# Designing a minibinder against a MarR family regulator

The target is a DNA-binding MarR family transcriptional regulator from Pseudomonadota.

Target sequence: MTKSEKLTAVALSVFRLNGLLIEWGNAFAGPHSLTSARWQVLGAISMAPEAPNIPQIADAMGITRQAVLKQINVLVDEGLVRSLPNPAHKRSPLYALTPRGDAAYQAVVGQWQQHVRDIAGDFSSADLDAAIRVLSAMSSAHGQDGRA

Starting binder: MSESEKHAKAARKLIELLRLEGKPELADKVEKQAKEAKGDAKKLEKIIKSGFPELGGNPMFNSFKYAEMLNDN

In silico complex, binder last:
């Protein structure tokens, strides 16, 4: 196979794998799909360096503030998220996971960790490094500078 | 392992990932910040979490990477 044929095969494999992982993930995280706004908002709060406000969560997720507020209100009603005072901007509350919210989110994280540990032995470290390099380079070529 | 040791190890793994992904200047920045934190777990946590947006990607999947970096021996 030529390099262009191999690169085409990689690109097509990315599209197929994305669909398969989404489908697999739908059964993985209970009644909500793995990529649902519910888990992604919890992830954005969990990964923020400090407790975030709505604009910061929206920026991290790449969605509108109104979409984040809608999901935050659901999560607060479910007892998974709580608001905190914001000393810098009193009209822009900060948000944190409750102990219940953290436990629910960490269960999803733990299921992912177990899954990758179960299959990681099928791959060499050298092959995984090569895949990361190729996929990172392709990502840079198609979106880093000009938003392809 | 202590929280300081866990976070120091996670910072080194993030630095390695940044270099593997072709971002050596960001890796150098994270390395400098981690040395300046002098083992303070809360400072290290913020440094690590601030480094993931520079990789891009989804915050949820970045949290999976972060958890793996903290829990690996």
């Amino acid at each position: 196979m030529t390099k262009s044929e191999k690169l085409t095969a990689v690109a097509l494999s990315v599209f197929r794998l994305n669909g398969l992982l989404i489908e697999w993930g739908n059964a993985f995280a209970g009644p909500h799909s793995l990529t649902s706004a519910r888990w992604q908002v919890l992830g954005a709060i969990s990964m923020a360096p400090e407790a975030p406000n709505i604009p910061q969560i929206a920026d991290a997720m790449g969605i509108t503030r109104q979409a984040v507020l809608k999901q935050i209100n659901v999560l607060v009603d479910e007892g998974l998220v709580r608001s905190l005072p914001n000393p810098a901007h009193k009209r822009s509350p900060l948000y944190a996971l409750t102990p219940r919210g953290d436990a629910a989110y960490q269960a999803v994280v733990g299921q992912w960790q177990q899954h990758v540990r179960d299959i990681a032995g099928d791959f060499s470290s050298a092959d995984l490094d090569a895949a990361i390099r190729v996929l990172s380079a392709m990502s840079s070529a198609h979106g880093q500078d000009g938003r392809a | 392992m202590s929280e300081s040791e866990k976070h120091a190890k996670a910072a080194r793994k993030l630095i390695e990932l940044l270099r593997l992904e072709g971002k050596p200047e960001l890796a150098d920045k994270v390395e400098k910040q981690a040395k300046e934190a002098k083992g303070d777990a809360k400072k290290l946590e913020k440094i690590i979490k601030s480094g993931f947006p520079e990789l891009g990607g989804n915050p949820m999947f970045n949290s999976f990477k972060y958890a793996e970096m903290l829990n690996d021996n």

All structures and changes in binding described here are computed predictions, not measurements.

## Binder helices 4 and 1

Ser63→Asn/Tyr66→Met likely strongly disfavors complex formation. In the starting design, our reference, both helix 4 residues lie against target Met47, and Ser63 also hydrogen-bonds to target Tyr105. The mutant has no reliably modelled binding arrangement, and we cannot apportion blame between its mutations.

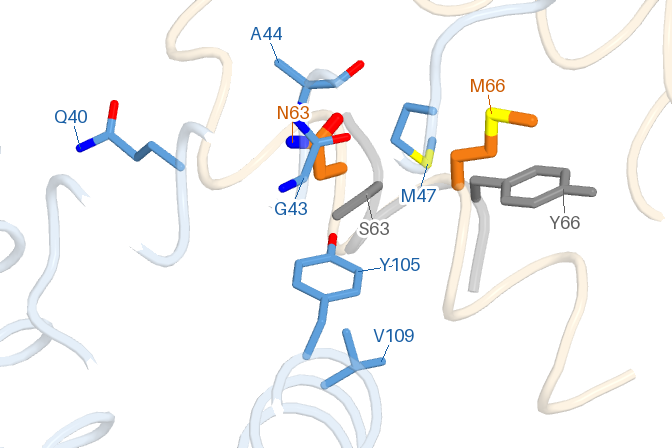
Ser63→Asn/Tyr66→Met near target Met47 and Tyr105, with old side chains gray, new ones orange and target residues blue. The close-ups each come from a single predicted structure, whose polar contacts are dashed; the text goes by what most predictions agree on, which may be fewer bonds.

Per the model, Ser63→Gln probably impairs recognition of the target. Again no dependable complex emerges. Glutamine can form hydrogen bonds, but may be too long for the space serine occupies between target Met47 and Tyr105.

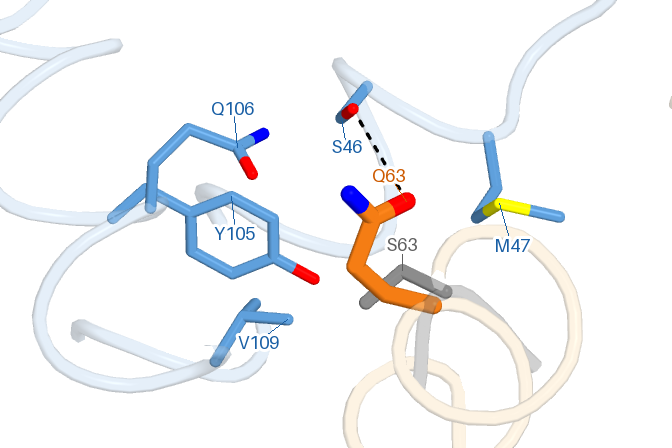
Ser63→Gln near target Met47 and Tyr105.

With Glu21→Met applied, binding to the target is presumably enhanced. On helix 1, glutamate touches target Ile132 and Ser136; methionine keeps only Ser136, while binder Pro59 gains target Met61. An uncharged side chain may be cheaper to shield from water here. This mutant becomes the reference.

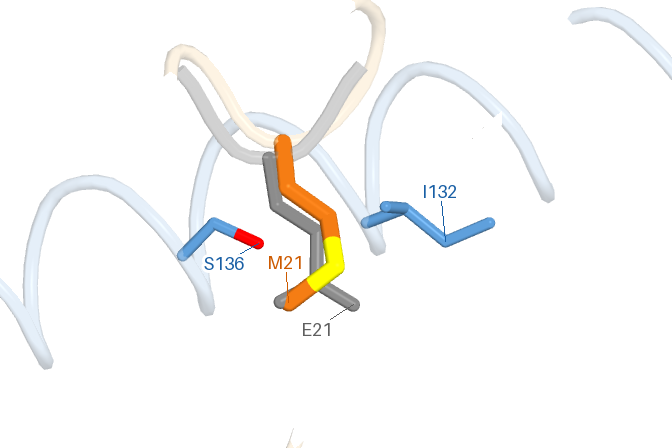
Glu21→Met beside target Ile132 and Ser136.

Ser63→Asp likely weighs heavily against complex formation. Serine's hydrogen bond to target Tyr105 and contact with target Met47 give way to an uncertain docking. Every replacement tried here is larger than serine, suggesting a tight site, and burying a charge could add to the cost.

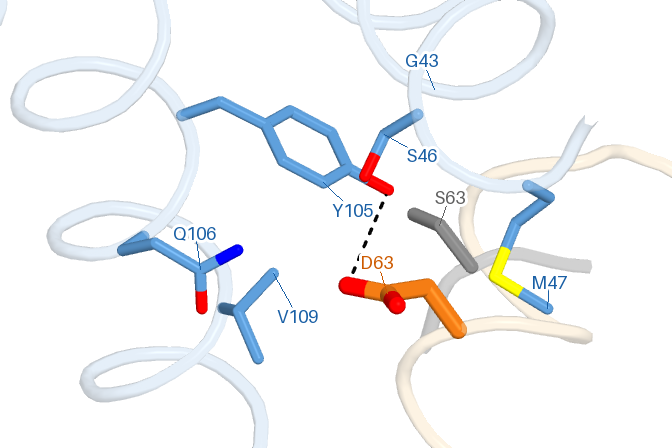
Ser63→Asp near target Met47 and Tyr105.

Per the model, Glu68→Val probably impairs recognition. Either side chain only grazes target Trp112 and Gln113 from helix 4, but the binder shifts, and its Pro59 loses target Gly43, Ala44 and Ala60. Valine branches close to the backbone and suits helices less well, which might disturb the fit.

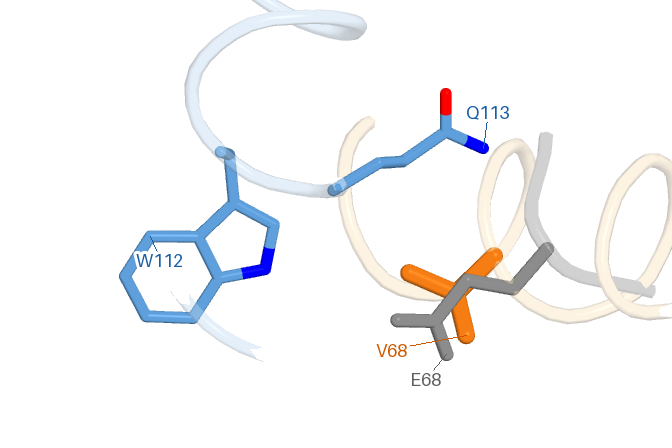
Glu68→Val beside target Trp112 and Gln113.

## Binder helix 3 and the approach to helix 4

With Lys49→Gln applied, binding is presumably much reduced. This helix 3 lysine hydrogen-bonds to the backbone of target Ser46 and stretches along target Met47 and Pro49. The mutant cannot be placed with confidence, perhaps because glutamine offers less nonpolar surface to this patch.

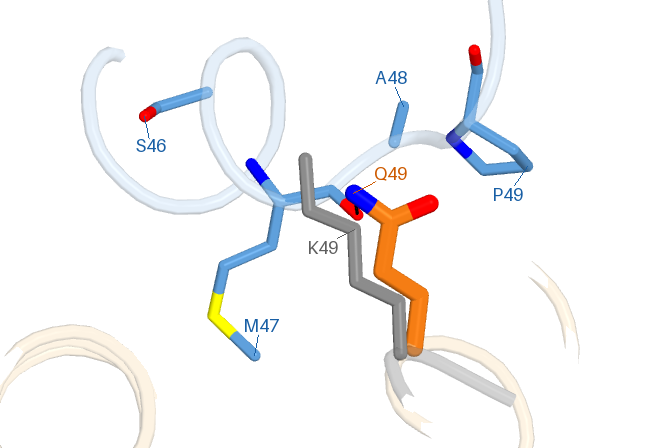
Lys49→Gln near target Ser46, Met47 and Pro49.

Lys49→Pro likely strongly disfavors complex formation, again leaving no trustworthy arrangement. Proline lacks lysine's reach across target Ser46, Met47 and Pro49. It also has no backbone amide hydrogen, so it may distort helix 3.

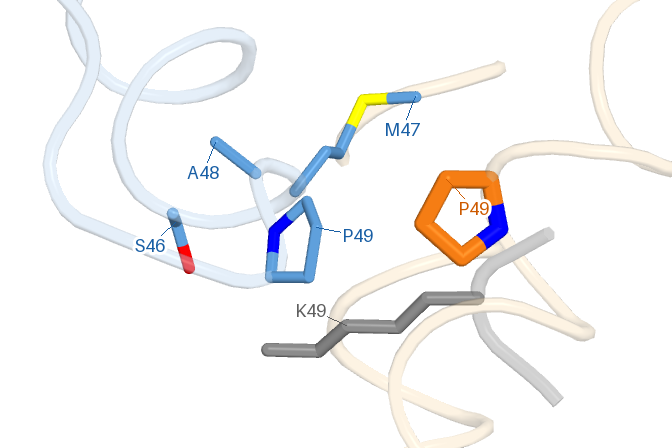
Lys49→Pro near target Ser46, Met47 and Pro49.

Per the model, Asn58→Tyr/Met60→Val probably impairs recognition severely. In the reference, loop residue Asn58 brushes target Gln40, while Met60 on helix 4 nestles against target Trp39 and Gln40. The mutant's placement is uncertain. Valine may fall short or tyrosine may crowd the site; the pair cannot tell us which.

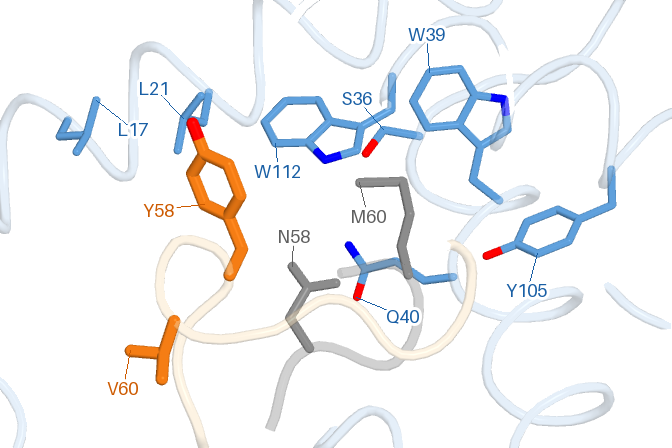
Asn58→Tyr/Met60→Val laid onto the reference's pose, near target Trp39, Gln40 and Tyr105.

With Pro59→Met applied, binding is presumably reduced. At the start of helix 4, proline meets target Gly43, Ala44, Ala60 and Met61. Methionine trades the last for target Gln40 and Met47, and binder Phe61 gains target Leu21. Broader contact does not help, possibly because proline's rigidity sets up the helix.

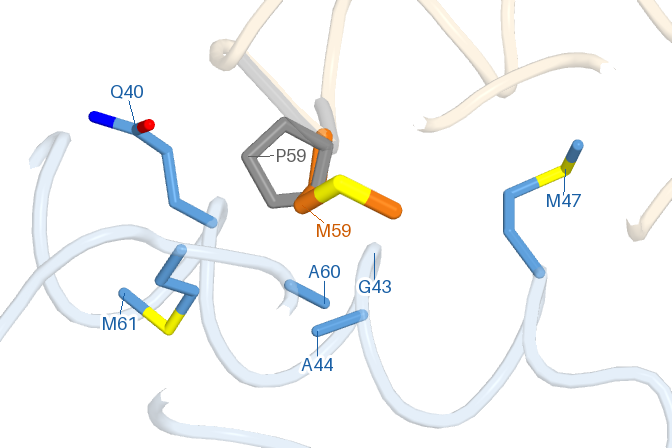
Pro59→Met among target Gln40, Gly43, Ala44, Met47, Ala60 and Met61.

## Binder helix 1 and the interface rim

Leu20→Tyr likely disfavors complex formation. From helix 1, leucine rests on target Asp129, Ile132 and Arg133, whereas tyrosine retains only Ile132. Even charged side chains have nonpolar stems, and compact leucine seems to fit among them better than a long, flat ring.

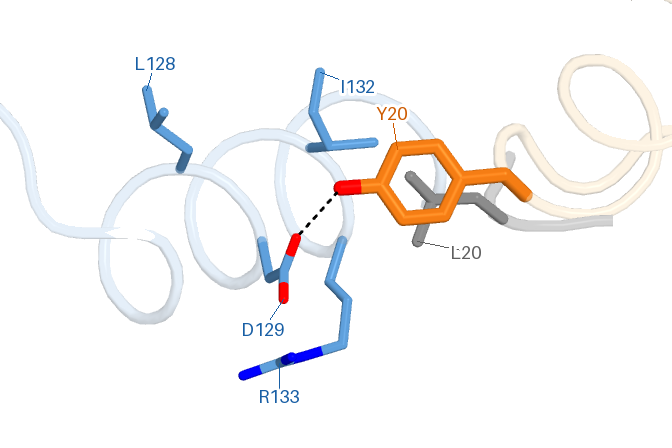
Leu20→Tyr near target Asp129, Ile132 and Arg133.

Per the model, Pro53→Arg probably enhances recognition. This helix 3 proline makes no lasting target contact, but arginine reaches target Ala60 and forms a salt bridge with target Asp59, a plausible source of the gain. Elsewhere, binder Lys49 and Phe61 pick up target Ala48 and Leu21 respectively, while binder Leu20 and Pro59 release target Asp129 and Gly43. This mutant is the new reference.

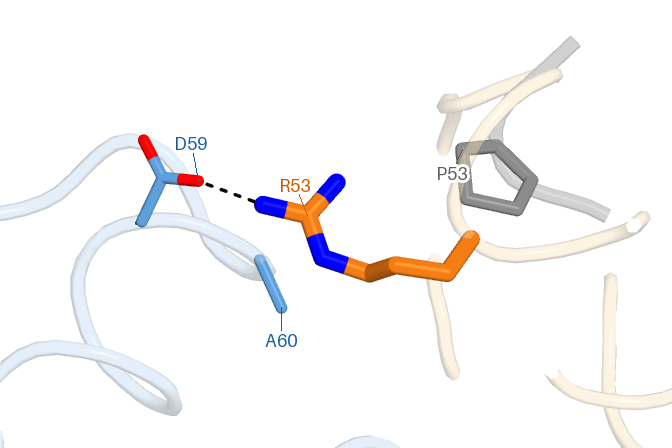
Pro53→Arg beside target Asp59 and Ala60.

With Asn62→Gln applied, binding is presumably maintained. The longer amide on helix 4 turns a glancing touch on target Met47 into firmer packing, but binder Arg53 loses target Asp59 and Ala60. These effects may cancel, and Asn62 stays.

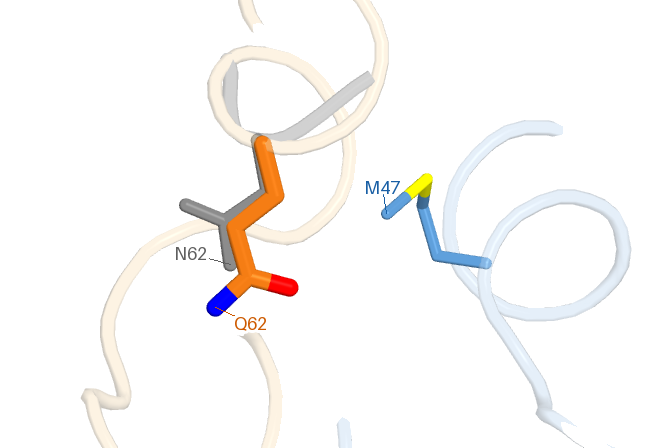
Asn62→Gln beside target Met47.

Gly22→Arg likely leaves complex formation essentially unaffected. In the loop after helix 1, glycine just skims target Ser140, while arginine lies along target Ser136, Ala137 and Ser140. Ordering a long, flexible side chain may cost what those contacts earn, and the reference is unchanged.

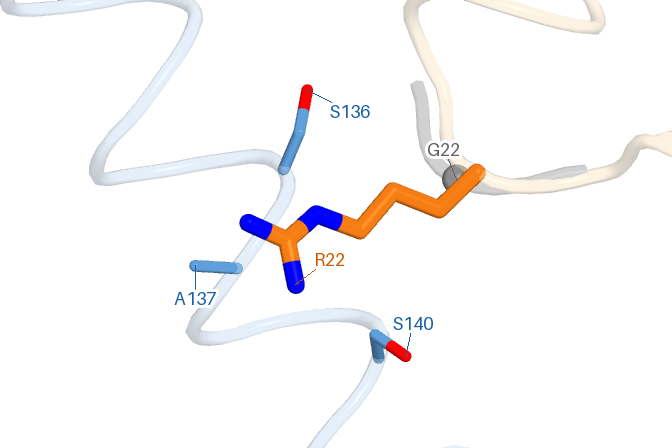
Gly22→Arg along target Ser136, Ala137 and Ser140.

Per the model, Lys46→Ile/Lys65→Leu probably enhances recognition. On helix 3, Lys46 grazes target Pro49 and Glu50, and isoleucine grazes only Pro49; position 65 on helix 4 has no persistent target contact either way. Meanwhile, binder Leu20, Met21 and Met60 settle against target Asp129, Ser136 and Tyr105 respectively. The benefit may be indirect, and neither mutation can be credited alone. Both enter the reference.

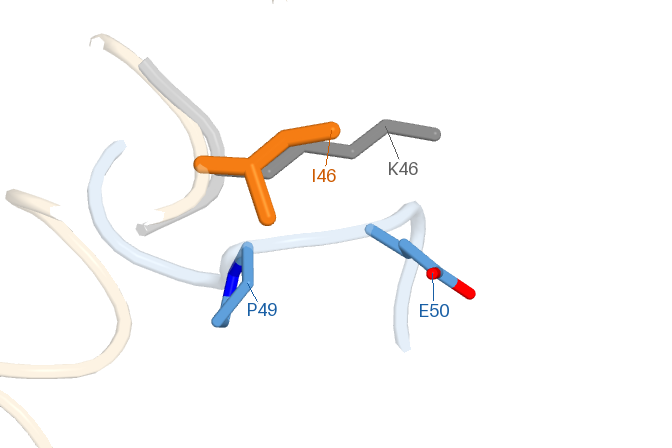
Lys46→Ile near target Pro49 and Glu50.

## Binder helix 3 and its surroundings

With Asn58→Arg applied, binding is presumably maintained. The loop's light touch on target Gln40 becomes a hydrogen bond, which may gain little because water is an equally good partner. The reference keeps Asn58.

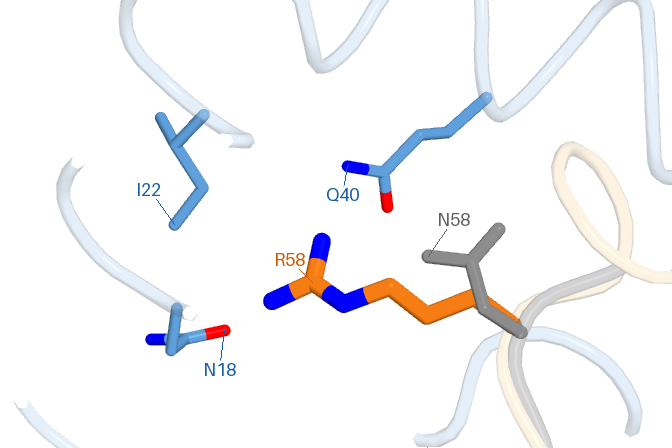
Asn58→Arg near target Gln40.

Lys49→Trp likely leaves complex formation about where it was. Tryptophan gives up the hydrogen bond to target Ser46 but still covers target Met47, Ala48 and Pro49. Binder Glu45 gains target Pro49, binder Asn58 and Pro59 gain target Gln40, and binder Ser63 loses its packing against target Tyr105. Set beside glutamine and proline, this suggests that covering the patch matters more than the bond. Lys49 is retained.

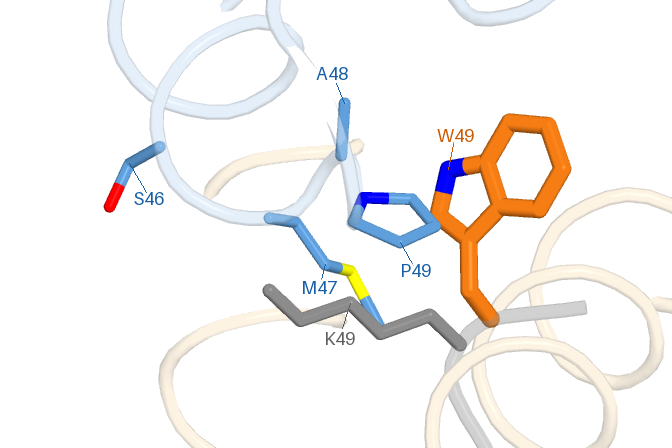
Lys49→Trp near target Ser46, Met47, Ala48 and Pro49.

Per the model, Glu45→Lys probably leaves recognition intact. Neither side chain engages the target consistently from this helix 3 position, which may be why reversing the charge matters little. The mutation is not carried forward.

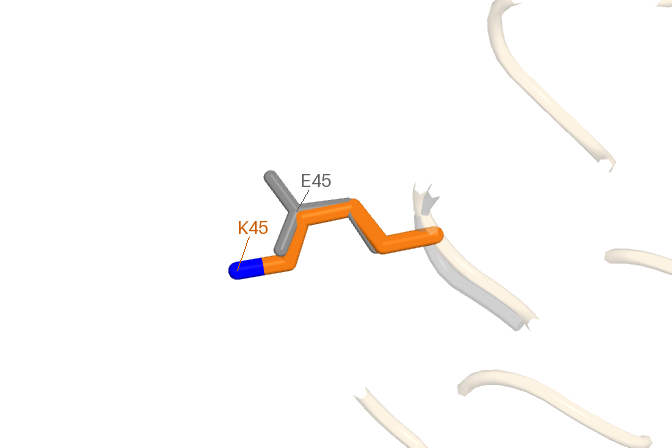
Ala-free view of Glu45→Lys, with no target residue close enough to draw.

With Ala8→Val applied, binding is presumably maintained. Neither residue makes steady target contact from helix 1, so the extra bulk has little to act on, although binder Pro59 picks up target Met61. The reference keeps Ala8.

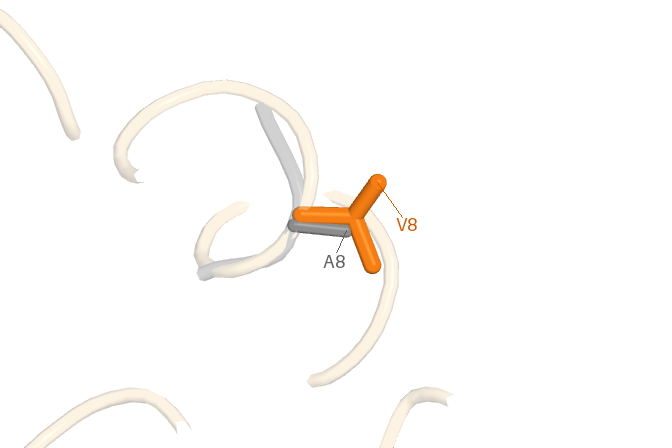
Ala8→Val, with no target residue close enough to draw.

## The whole interface

The best design carries Glu21→Met/Lys46→Ile/Pro53→Arg/Lys65→Leu. It is predicted to bind far better than the starting design, with a confidently modelled interface.

Final binder: MSESEKHAKAARKLIELLRLMGKPELADKVEKQAKEAKGDAKKLEIIIKSGFRELGGNPMFNSFLYAEMLNDN

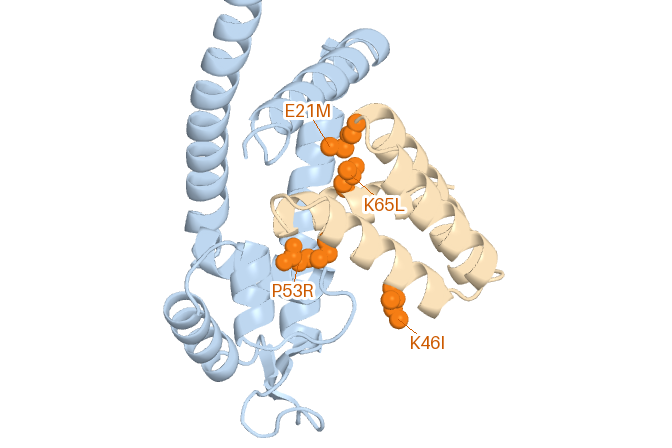
The final complex, with the target pale blue, the binder pale orange and side chains that differ from the start as orange spheres.

The predictions favor an interface centered on binder helix 4: rigid Pro59 against target Ala44 and Ala60, and small Ser63 hydrogen-bonding to target Tyr105. Nonpolar bulk surrounds them, with binder Met60 on target Trp39, Gln40 and Tyr105, and binder Phe52 and Tyr66 on target Met47. Binder Phe61 and Phe64 meet target Trp112, with Phe64 also covering target Val108 and Val109. These bulky residues were never mutated singly, so their importance is inferred mainly from contacts.

On binder helix 3, the predictions favor a long or broad side chain at 49, lysine or tryptophan, and arginine at 53 facing target Asp59. On helix 1, they favor leucine at 20 against target Ile132 and methionine over glutamate at 21. Ile46 and Leu65 are supported only as a pair.

They argue against enlarging binder Ser63, placing glutamine or proline at 49, and introducing Tyr20, Met59, Val68 or the Tyr58/Val60 pair. Extra contacts at the rim do not by themselves improve predicted binding.